User: The target is a bacterial nuclear transport factor 2 family protein.

Target sequence: MIENDADEIGRFMADDWTIVGSDGSIGDKATFLGLVRSETLTHDVMESGDFNVRVYGDSAVVTSHGVSGGKYQGQPFREVERVSCVFVRQGGEWKCVLTHLSRIATSAPPNS

Starting antibody Fv, numbered sequentially along each chain: VH: EVQLVESGGGLVQPGGSLRLSCAASGYTFTSGYINWVRQAPGKGLEWVGDIYPKDGETNYNQNFKDRFTISRDKSKNTAYLQMNSLRAEDTAVYYCARFGLDRPVGEWKAYWGQGTLVTVSS VL: DIQMTQSPSSLSASVGDRVTITCRASESLIFLGTNLLNWFQQKPGKAPKLLIYSASTLQSGVPSRFSGSGSGTDFTLTISSLQPEDFATYYCHQNLKPPLAFGQGTKVEIK

Here is the predicted structure of the unmutated complex.
Amino acid sequence: MIENDADEIGRFMADDWTIVGSDGSIGDKATFLGLVRSETLTHDVMESGDFNVRVYGDSAVVTSHGVSGGKYQGQPFREVERVSCVFVRQGGEWKCVLTHLSRIATSAPPNS
Amino acid sequence: EVQLVESGGGLVQPGGSLRLSCAASGYTFTSGYINWVRQAPGKGLEWVGDIYPKDGETNYNQNFKDRFTISRDKSKNTAYLQMNSLRAEDTAVYYCARFGLDRPVGEWKAYWGQGTLVTVSS
Amino acid sequence: DIQMTQSPSSLSASVGDRVTITCRASESLIFLGTNLLNWFQQKPGKAPKLLIYSASTLQSGVPSRFSGSGSGTDFTLTISSLQPEDFATYYCHQNLKPPLAFGQGTKVEIK
């Protein structure tokens, strides 16, 4: 899931993939990959773990713990999030169709 | 020192074709998008489209998709705007631009070329 | 496609006046906590120059009299005390998703 290369990230996404941010915003594949490719969104830390995978025929639900950091339109960020992904088997390959981010509460302030 | 330099503008008759070039330097050409933006005399900025030079994937303003094609040559660090079936209303200054992170400083910036004038008249 | 509408199309003001330009997007420009809205200044015969990105962040080297505000669909560029060198046309620009788009522009003339 978490990779620094837009080509690698795009390979796992279905054409109709969407992402829901912790702020409730929604973006599609073209939007997200465009931000990565333009370096509007960059990462210097992208870690994941605590994977739980549940398979239901040709679909699967994956939850994980994610840590990401980098710059977003030049502004530094660090986020710790619970990540949910839905995968569907398409043409013999598993493709992500939905990613949902939920910020994990920490002792550090979320901003300012 | 990111630089973008447009060339290839000039006078062309209606119905004609013209290919503009955007020579890029001072950064990794395959990093980020090259945008084409035009401005007719006395008018506002109009986004034409872009290209991701690493794989050549393009996006277009729908108004131009059937007549304009964006391409690139990675060996020359150059993007192209091929314009066909030109009309008088295509008369404009054509800019190429890059919006994104300015390495190595890390500040988000916009870089524009100087523009190249295309005049379409009989 | 996201449409960008600026108001006014033009204005005249005196040196020292507070100037306000508005920009409205047809859909929210917030994605992952950031507004993907930029402001450009263009003087006659020159390429545009970035003033403000992320709706409110000044580009380095831009005078502090410029400020940006707003979120989602409604955005404002403010010049707190207009100077003679601020004669220009100002454009908002959505950088969220293709097709990218500029507002139609606001021409600021000094009386």

Model: All structures and outcomes here are computational predictions rather than laboratory measurements.

User: What does heavy-chain L101F do?

Model: This variant is predicted to bind about as well as the starting design, which remains the reference. Leu101 in CDR-H3 only grazes the target. Phenylalanine rests against target Glu39, Lys71 and Gly74 and makes a backbone hydrogen bond with Glu39. However, heavy-chain Arg98 loses its salt bridge to Glu39, which may cancel the gain.

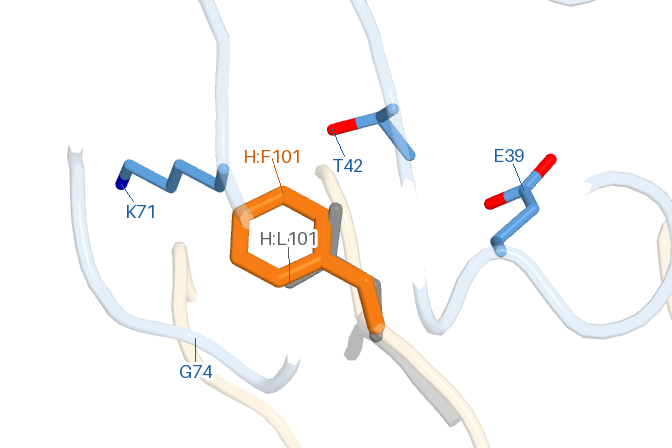
Heavy-chain L101F near target Glu39, Thr42, Lys71 and Gly74, with the old side chain gray, the new one orange and target residues blue. Dashes in these pictures mark polar contacts in a single prediction; the text follows the consensus of the predictions, so the two can differ.

User: And heavy-chain S31R, in CDR-H1?

Model: It is predicted to bind better and becomes the reference. Serine's hydrogen bond to target Glu39 gives way to packing by the longer arginine, while heavy-chain Lys54 loses its salt bridge to target Asp7. A positive charge plausibly suits this acidic region, though the contacts alone do not clearly explain the improvement.

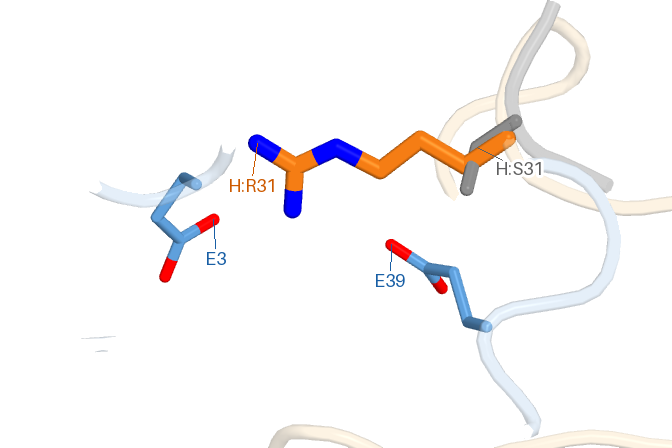
Heavy-chain S31R with target Glu3 and Glu39.

User: What happens with light-chain G33P?

Model: Predicted binding is far worse. Gly33 in CDR-L1 hydrogen-bonds through its backbone to target Asp23, whereas proline merely touches that residue. Proline lacks a backbone NH and restricts the loop's shape, which probably disturbs its neighbours too. Light-chain Phe31 loses target Ile19 and Ile26, and light-chain Leu32 trades target Tyr72 for Ile19.

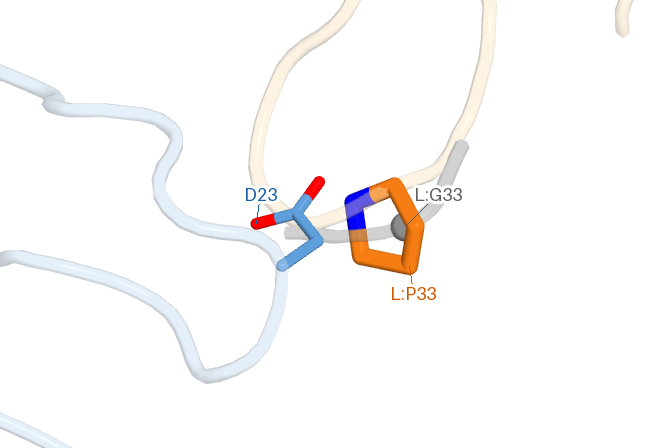
Light-chain G33P beside target Asp23.

User: How about heavy-chain Y52N?

Model: The variant is predicted to bind worse than the reference. Tyr52 in CDR-H2 lies against target Arg37, which the small asparagine hardly reaches. The backbone hydrogen bond from heavy-chain Gly32 to Arg37 also disappears, as does the salt bridge from heavy-chain Arg98 to target Glu39. The broad ring may help hold this part of the interface together.

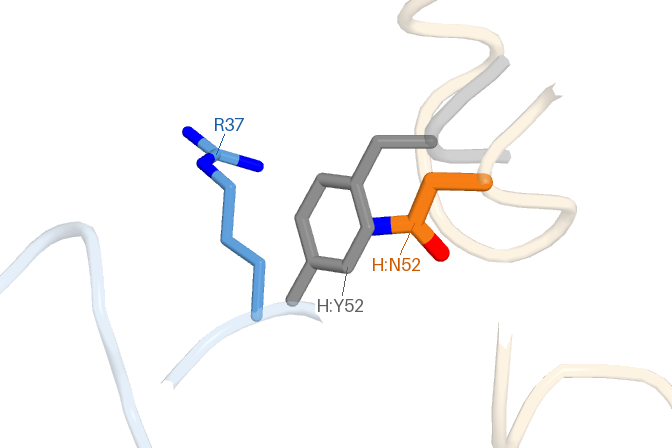
Heavy-chain Y52N beside target Arg37.

User: What if heavy-chain Y33L and light-chain Y53S are made together?

Model: The pair is predicted to bind better, so both substitutions enter the reference. In CDR-H1, leucine keeps the tyrosine's contacts with target Arg37 and Ser38 but lets go of Gly34. At the light-chain framework position, serine still touches target Gln73 but loses the hydrogen bond to Gln75.

Meanwhile, heavy-chain Leu101 gains a backbone hydrogen bond with target Glu39 and packing against Thr42. Smaller side chains may let CDR-H3 settle closer, but neither substitution can be credited separately.

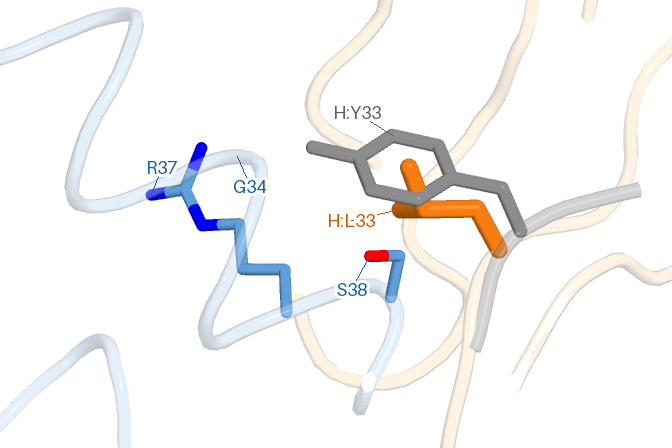
Heavy-chain Y33L with target Gly34, Arg37 and Ser38.

User: What does light-chain G33S change?

Model: Predicted binding is essentially unchanged, so glycine stays. Serine preserves the backbone hydrogen bond to target Asp23, although a salt bridge between heavy-chain Arg31 and target Glu3 is lost elsewhere. Set beside proline, this suggests that a small side chain is acceptable as long as the backbone can still bond.

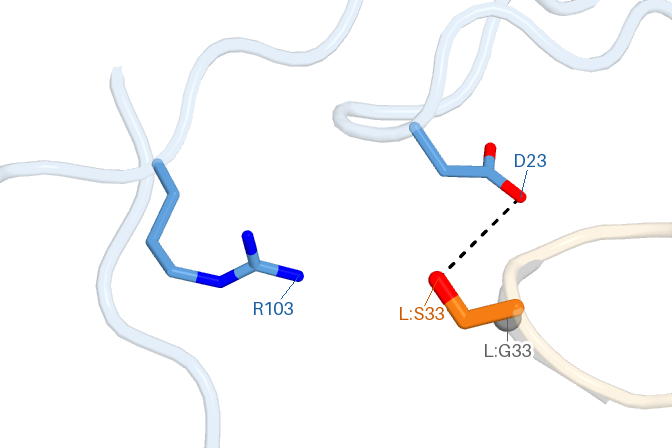
Light-chain G33S with target Asp23 and Arg103.

User: And light-chain F31Y?

Model: This variant is predicted to bind far worse. Phe31 in CDR-L1 sits in a largely hydrophobic patch formed by target Ile19, Ile26, Gly27, Thr31, Phe32 and Leu35. Tyrosine adds a hydrogen bond to the backbone of target Asp28 but loses both isoleucines. Accommodating the hydroxyl probably shifts the ring, at a cost the new bond cannot repay. Heavy-chain Leu101 and Trp108 also lose their hydrogen bonds to target Glu39 and Thr40, respectively.

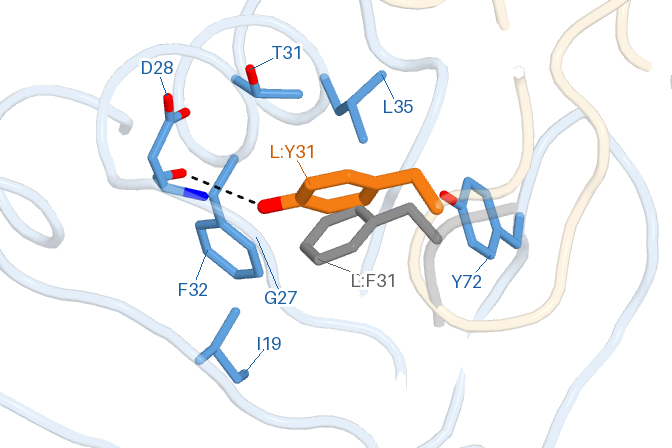
Light-chain F31Y among target Ile19, Gly27, Asp28, Thr31, Phe32, Leu35 and Tyr72.

User: How does light-chain T34L fare?

Model: It is predicted to bind better and is carried into the reference. Both threonine and leucine at this CDR-L1 position lean on target Tyr72, but leucine offers the ring more nonpolar surface, which may improve the fit. Elsewhere, heavy-chain Tyr52 picks up target Ala6, heavy-chain Trp108 packs against target Thr40, and light-chain Thr57 hydrogen-bonds to target Gln75.

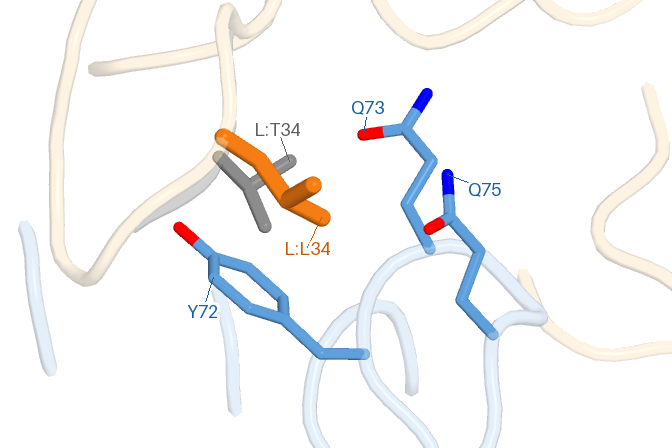
Light-chain T34L with target Tyr72, Gln73 and Gln75.

User: What about heavy-chain Y52M combined with heavy-chain E57D?

Model: Together they are predicted to bind worse, and neither is kept. Methionine retains the tyrosine's contact with target Arg37 but loses Ala6. Asp57, also in CDR-H2, forms a salt bridge with Arg37, which Glu57 only brushes in the reference. Yet heavy-chain Gly32 and Leu101 lose their backbone hydrogen bonds to target Arg37 and Glu39. The resemblance to Y52N points toward the missing ring, though this pair cannot separate the two effects.

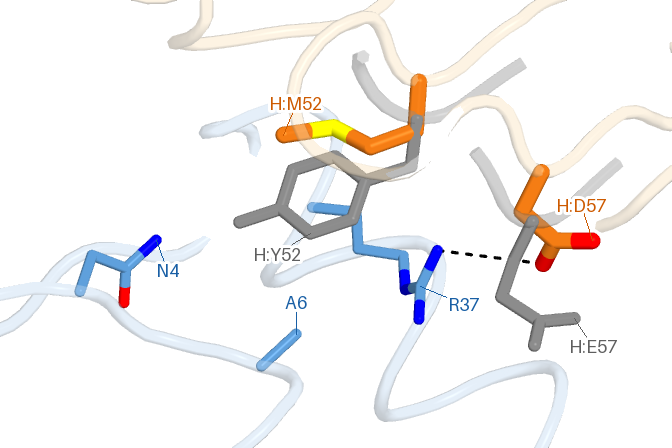
Heavy-chain Y52M and E57D with target Asn4, Ala6 and Arg37.

User: What comes of light-chain L34H?

Model: The prediction is for worse binding. Histidine still meets target Tyr72, but its polar, rigid ring may fit less well than leucine. A few contacts appear, including a salt bridge from heavy-chain Arg31 to target Glu39. Against that, heavy-chain Leu101 loses its packing and backbone bond with Glu39, and heavy-chain Tyr52 loses target Ala6.

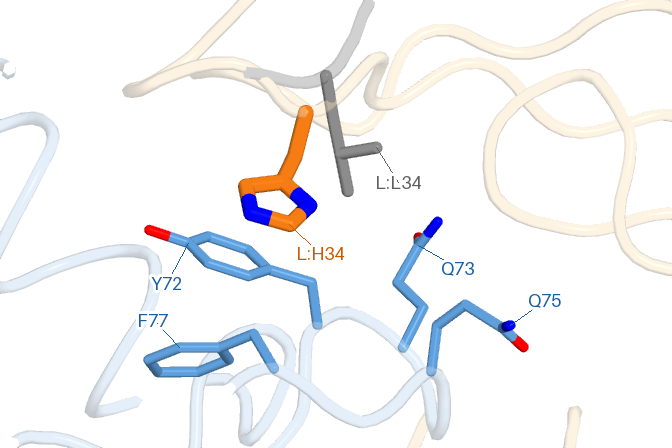
Light-chain L34H with target Tyr72, Gln73, Gln75 and Phe77.

User: And light-chain K97Y, in CDR-L3?

Model: This substitution is predicted to make binding worse. Lysine and tyrosine both rest on target Thr31, so the local contact does not explain the result. Light-chain Ser54 gains a hydrogen bond to target Gln73, while heavy-chain Tyr52 and Leu101 again lose target Ala6 and Glu39. Removing a positive charge facing an acidic target could contribute.

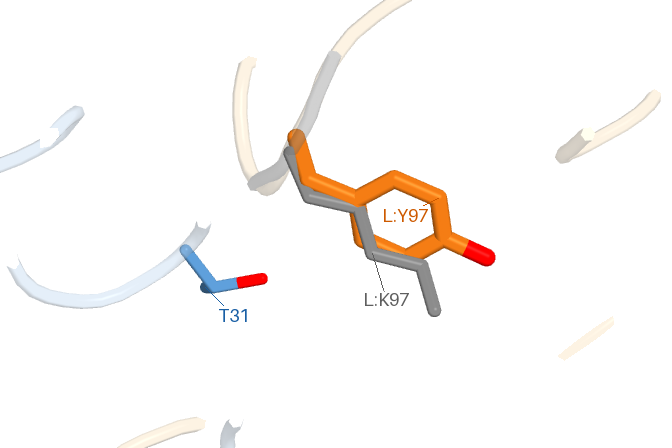
Light-chain K97Y beside target Thr31.

User: What is the effect of heavy-chain W108Y?

Model: It is predicted to bind about the same, so the reference keeps tryptophan. Trp108 in CDR-H3 packs against target Thr40 and Gln73 and hydrogen-bonds to Thr40. Tyrosine retains the packing without the bond, and heavy-chain Leu101 gains contact with target Lys71. The aromatic surface appears to matter more than that hydrogen bond.

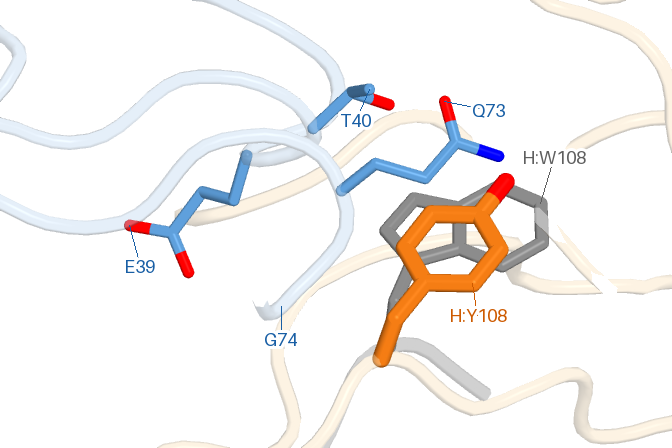
Heavy-chain W108Y with target Glu39, Thr40, Gln73 and Gly74.

User: How does light-chain L34Y compare with the reference?

Model: It is predicted to bind far worse. Tyrosine touches target Tyr72 just as leucine does, but its bulk may push the partners into a different fit. As with histidine, heavy-chain Tyr52 loses target Ala6 and heavy-chain Leu101 loses target Glu39. New contacts, including a hydrogen bond from light-chain Asn95 to target Thr40, do not seem to compensate.

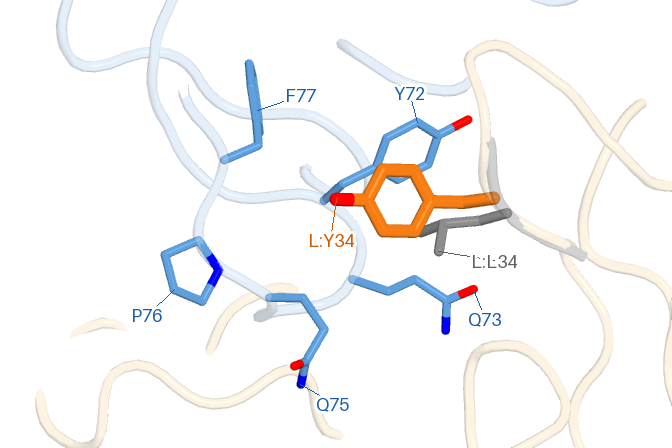
Light-chain L34Y with target Tyr72, Gln73, Gln75, Pro76 and Phe77.

User: What about heavy-chain W108S?

Model: Far worse binding is predicted here. Serine makes no lasting contact with the target, giving up tryptophan's hold on Thr40 and Gln73. Nearby, heavy-chain Gly106 loses its backbone hydrogen bond to target Lys71. Since tyrosine is tolerated, a large ring probably both fills this space and supports the loop.

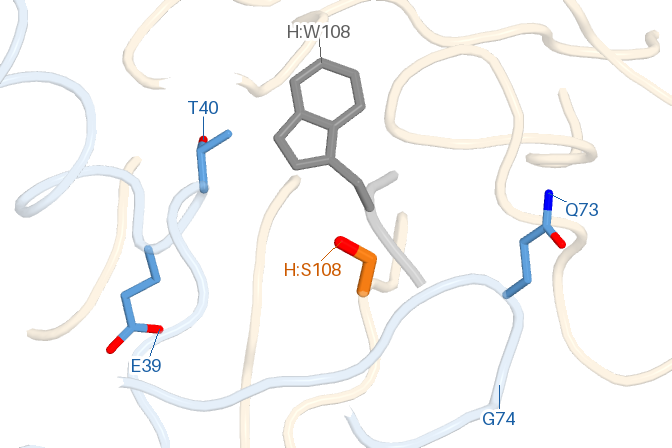
Heavy-chain W108S with target Glu39, Thr40, Gln73 and Gly74.

User: And light-chain L34A?

Model: The variant is predicted to bind worse. Alanine still reaches target Tyr72, but with less surface than leucine. Heavy-chain Tyr52 loses target Ala6, heavy-chain Leu101 stops packing against target Glu39, and a hydrogen bond to target Gln73 from light-chain Asn38 is replaced by one from light-chain Ser54. Every residue tried here touches Tyr72, so leucine's advantage probably lies in its size, shape and nonpolar character.

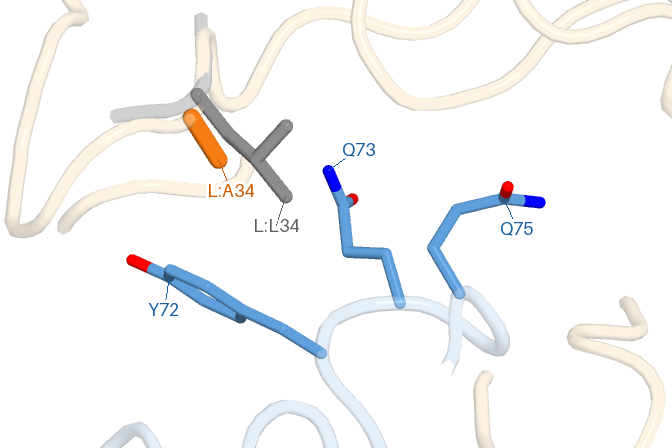
Light-chain L34A with target Tyr72, Gln73 and Gln75.

User: Which design comes out best overall?

Model: The reference carrying heavy-chain S31R and Y33L with light-chain Y53S and T34L. It is predicted to bind far better than the starting design, and its interface is modelled with confidence.

Its sequence is: VH: EVQLVESGGGLVQPGGSLRLSCAASGYTFTRGLINWVRQAPGKGLEWVGDIYPKDGETNYNQNFKDRFTISRDKSKNTAYLQMNSLRAEDTAVYYCARFGLDRPVGEWKAYWGQGTLVTVSS VL: DIQMTQSPSSLSASVGDRVTITCRASESLIFLGLNLLNWFQQKPGKAPKLLISSASTLQSGVPSRFSGSGSGTDFTLTISSLQPEDFATYYCHQNLKPPLAFGQGTKVEIK

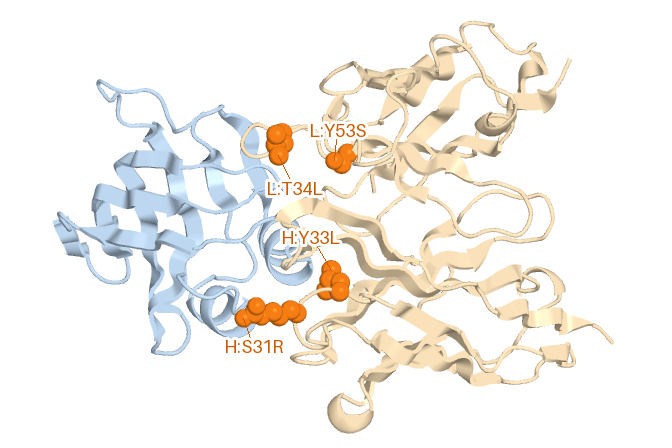
The whole final complex, with the target pale blue, the binder pale orange and side chains that differ from the start as orange spheres.

User: What does this target want from a binder?

Model: The predictions favor a closely fitted, hydrophobic CDR-L1. That means phenylalanine at light-chain 31 against the patch around target Ile19, Phe32 and Leu35, glycine or serine at 33 for the backbone bond to target Asp23, and leucine at 34 against target Tyr72. Lysine is preferred over tyrosine at light-chain 97.

In the heavy chain, they favor tyrosine at 52 against target Arg37, a large aromatic at 108 against target Thr40 and Gln73, and arginine at 31 beside target Glu39. Heavy-chain Leu33 and light-chain Ser53 are supported only as a pair. Around these, the best model pairs opposite charges: heavy-chain Arg98 and Arg103 with target Glu39, heavy-chain Lys54 with target Asp5, and heavy-chain Asp55 with target Arg37.

The predictions argue against a hydroxyl on the ring at light-chain 31, proline at 33, and a ring or a very small side chain at 34. They also disfavor giving up the aromatic at heavy-chain 52 or 108. A new hydrogen bond or salt bridge is not enough to improve predicted binding when it comes with poorer packing.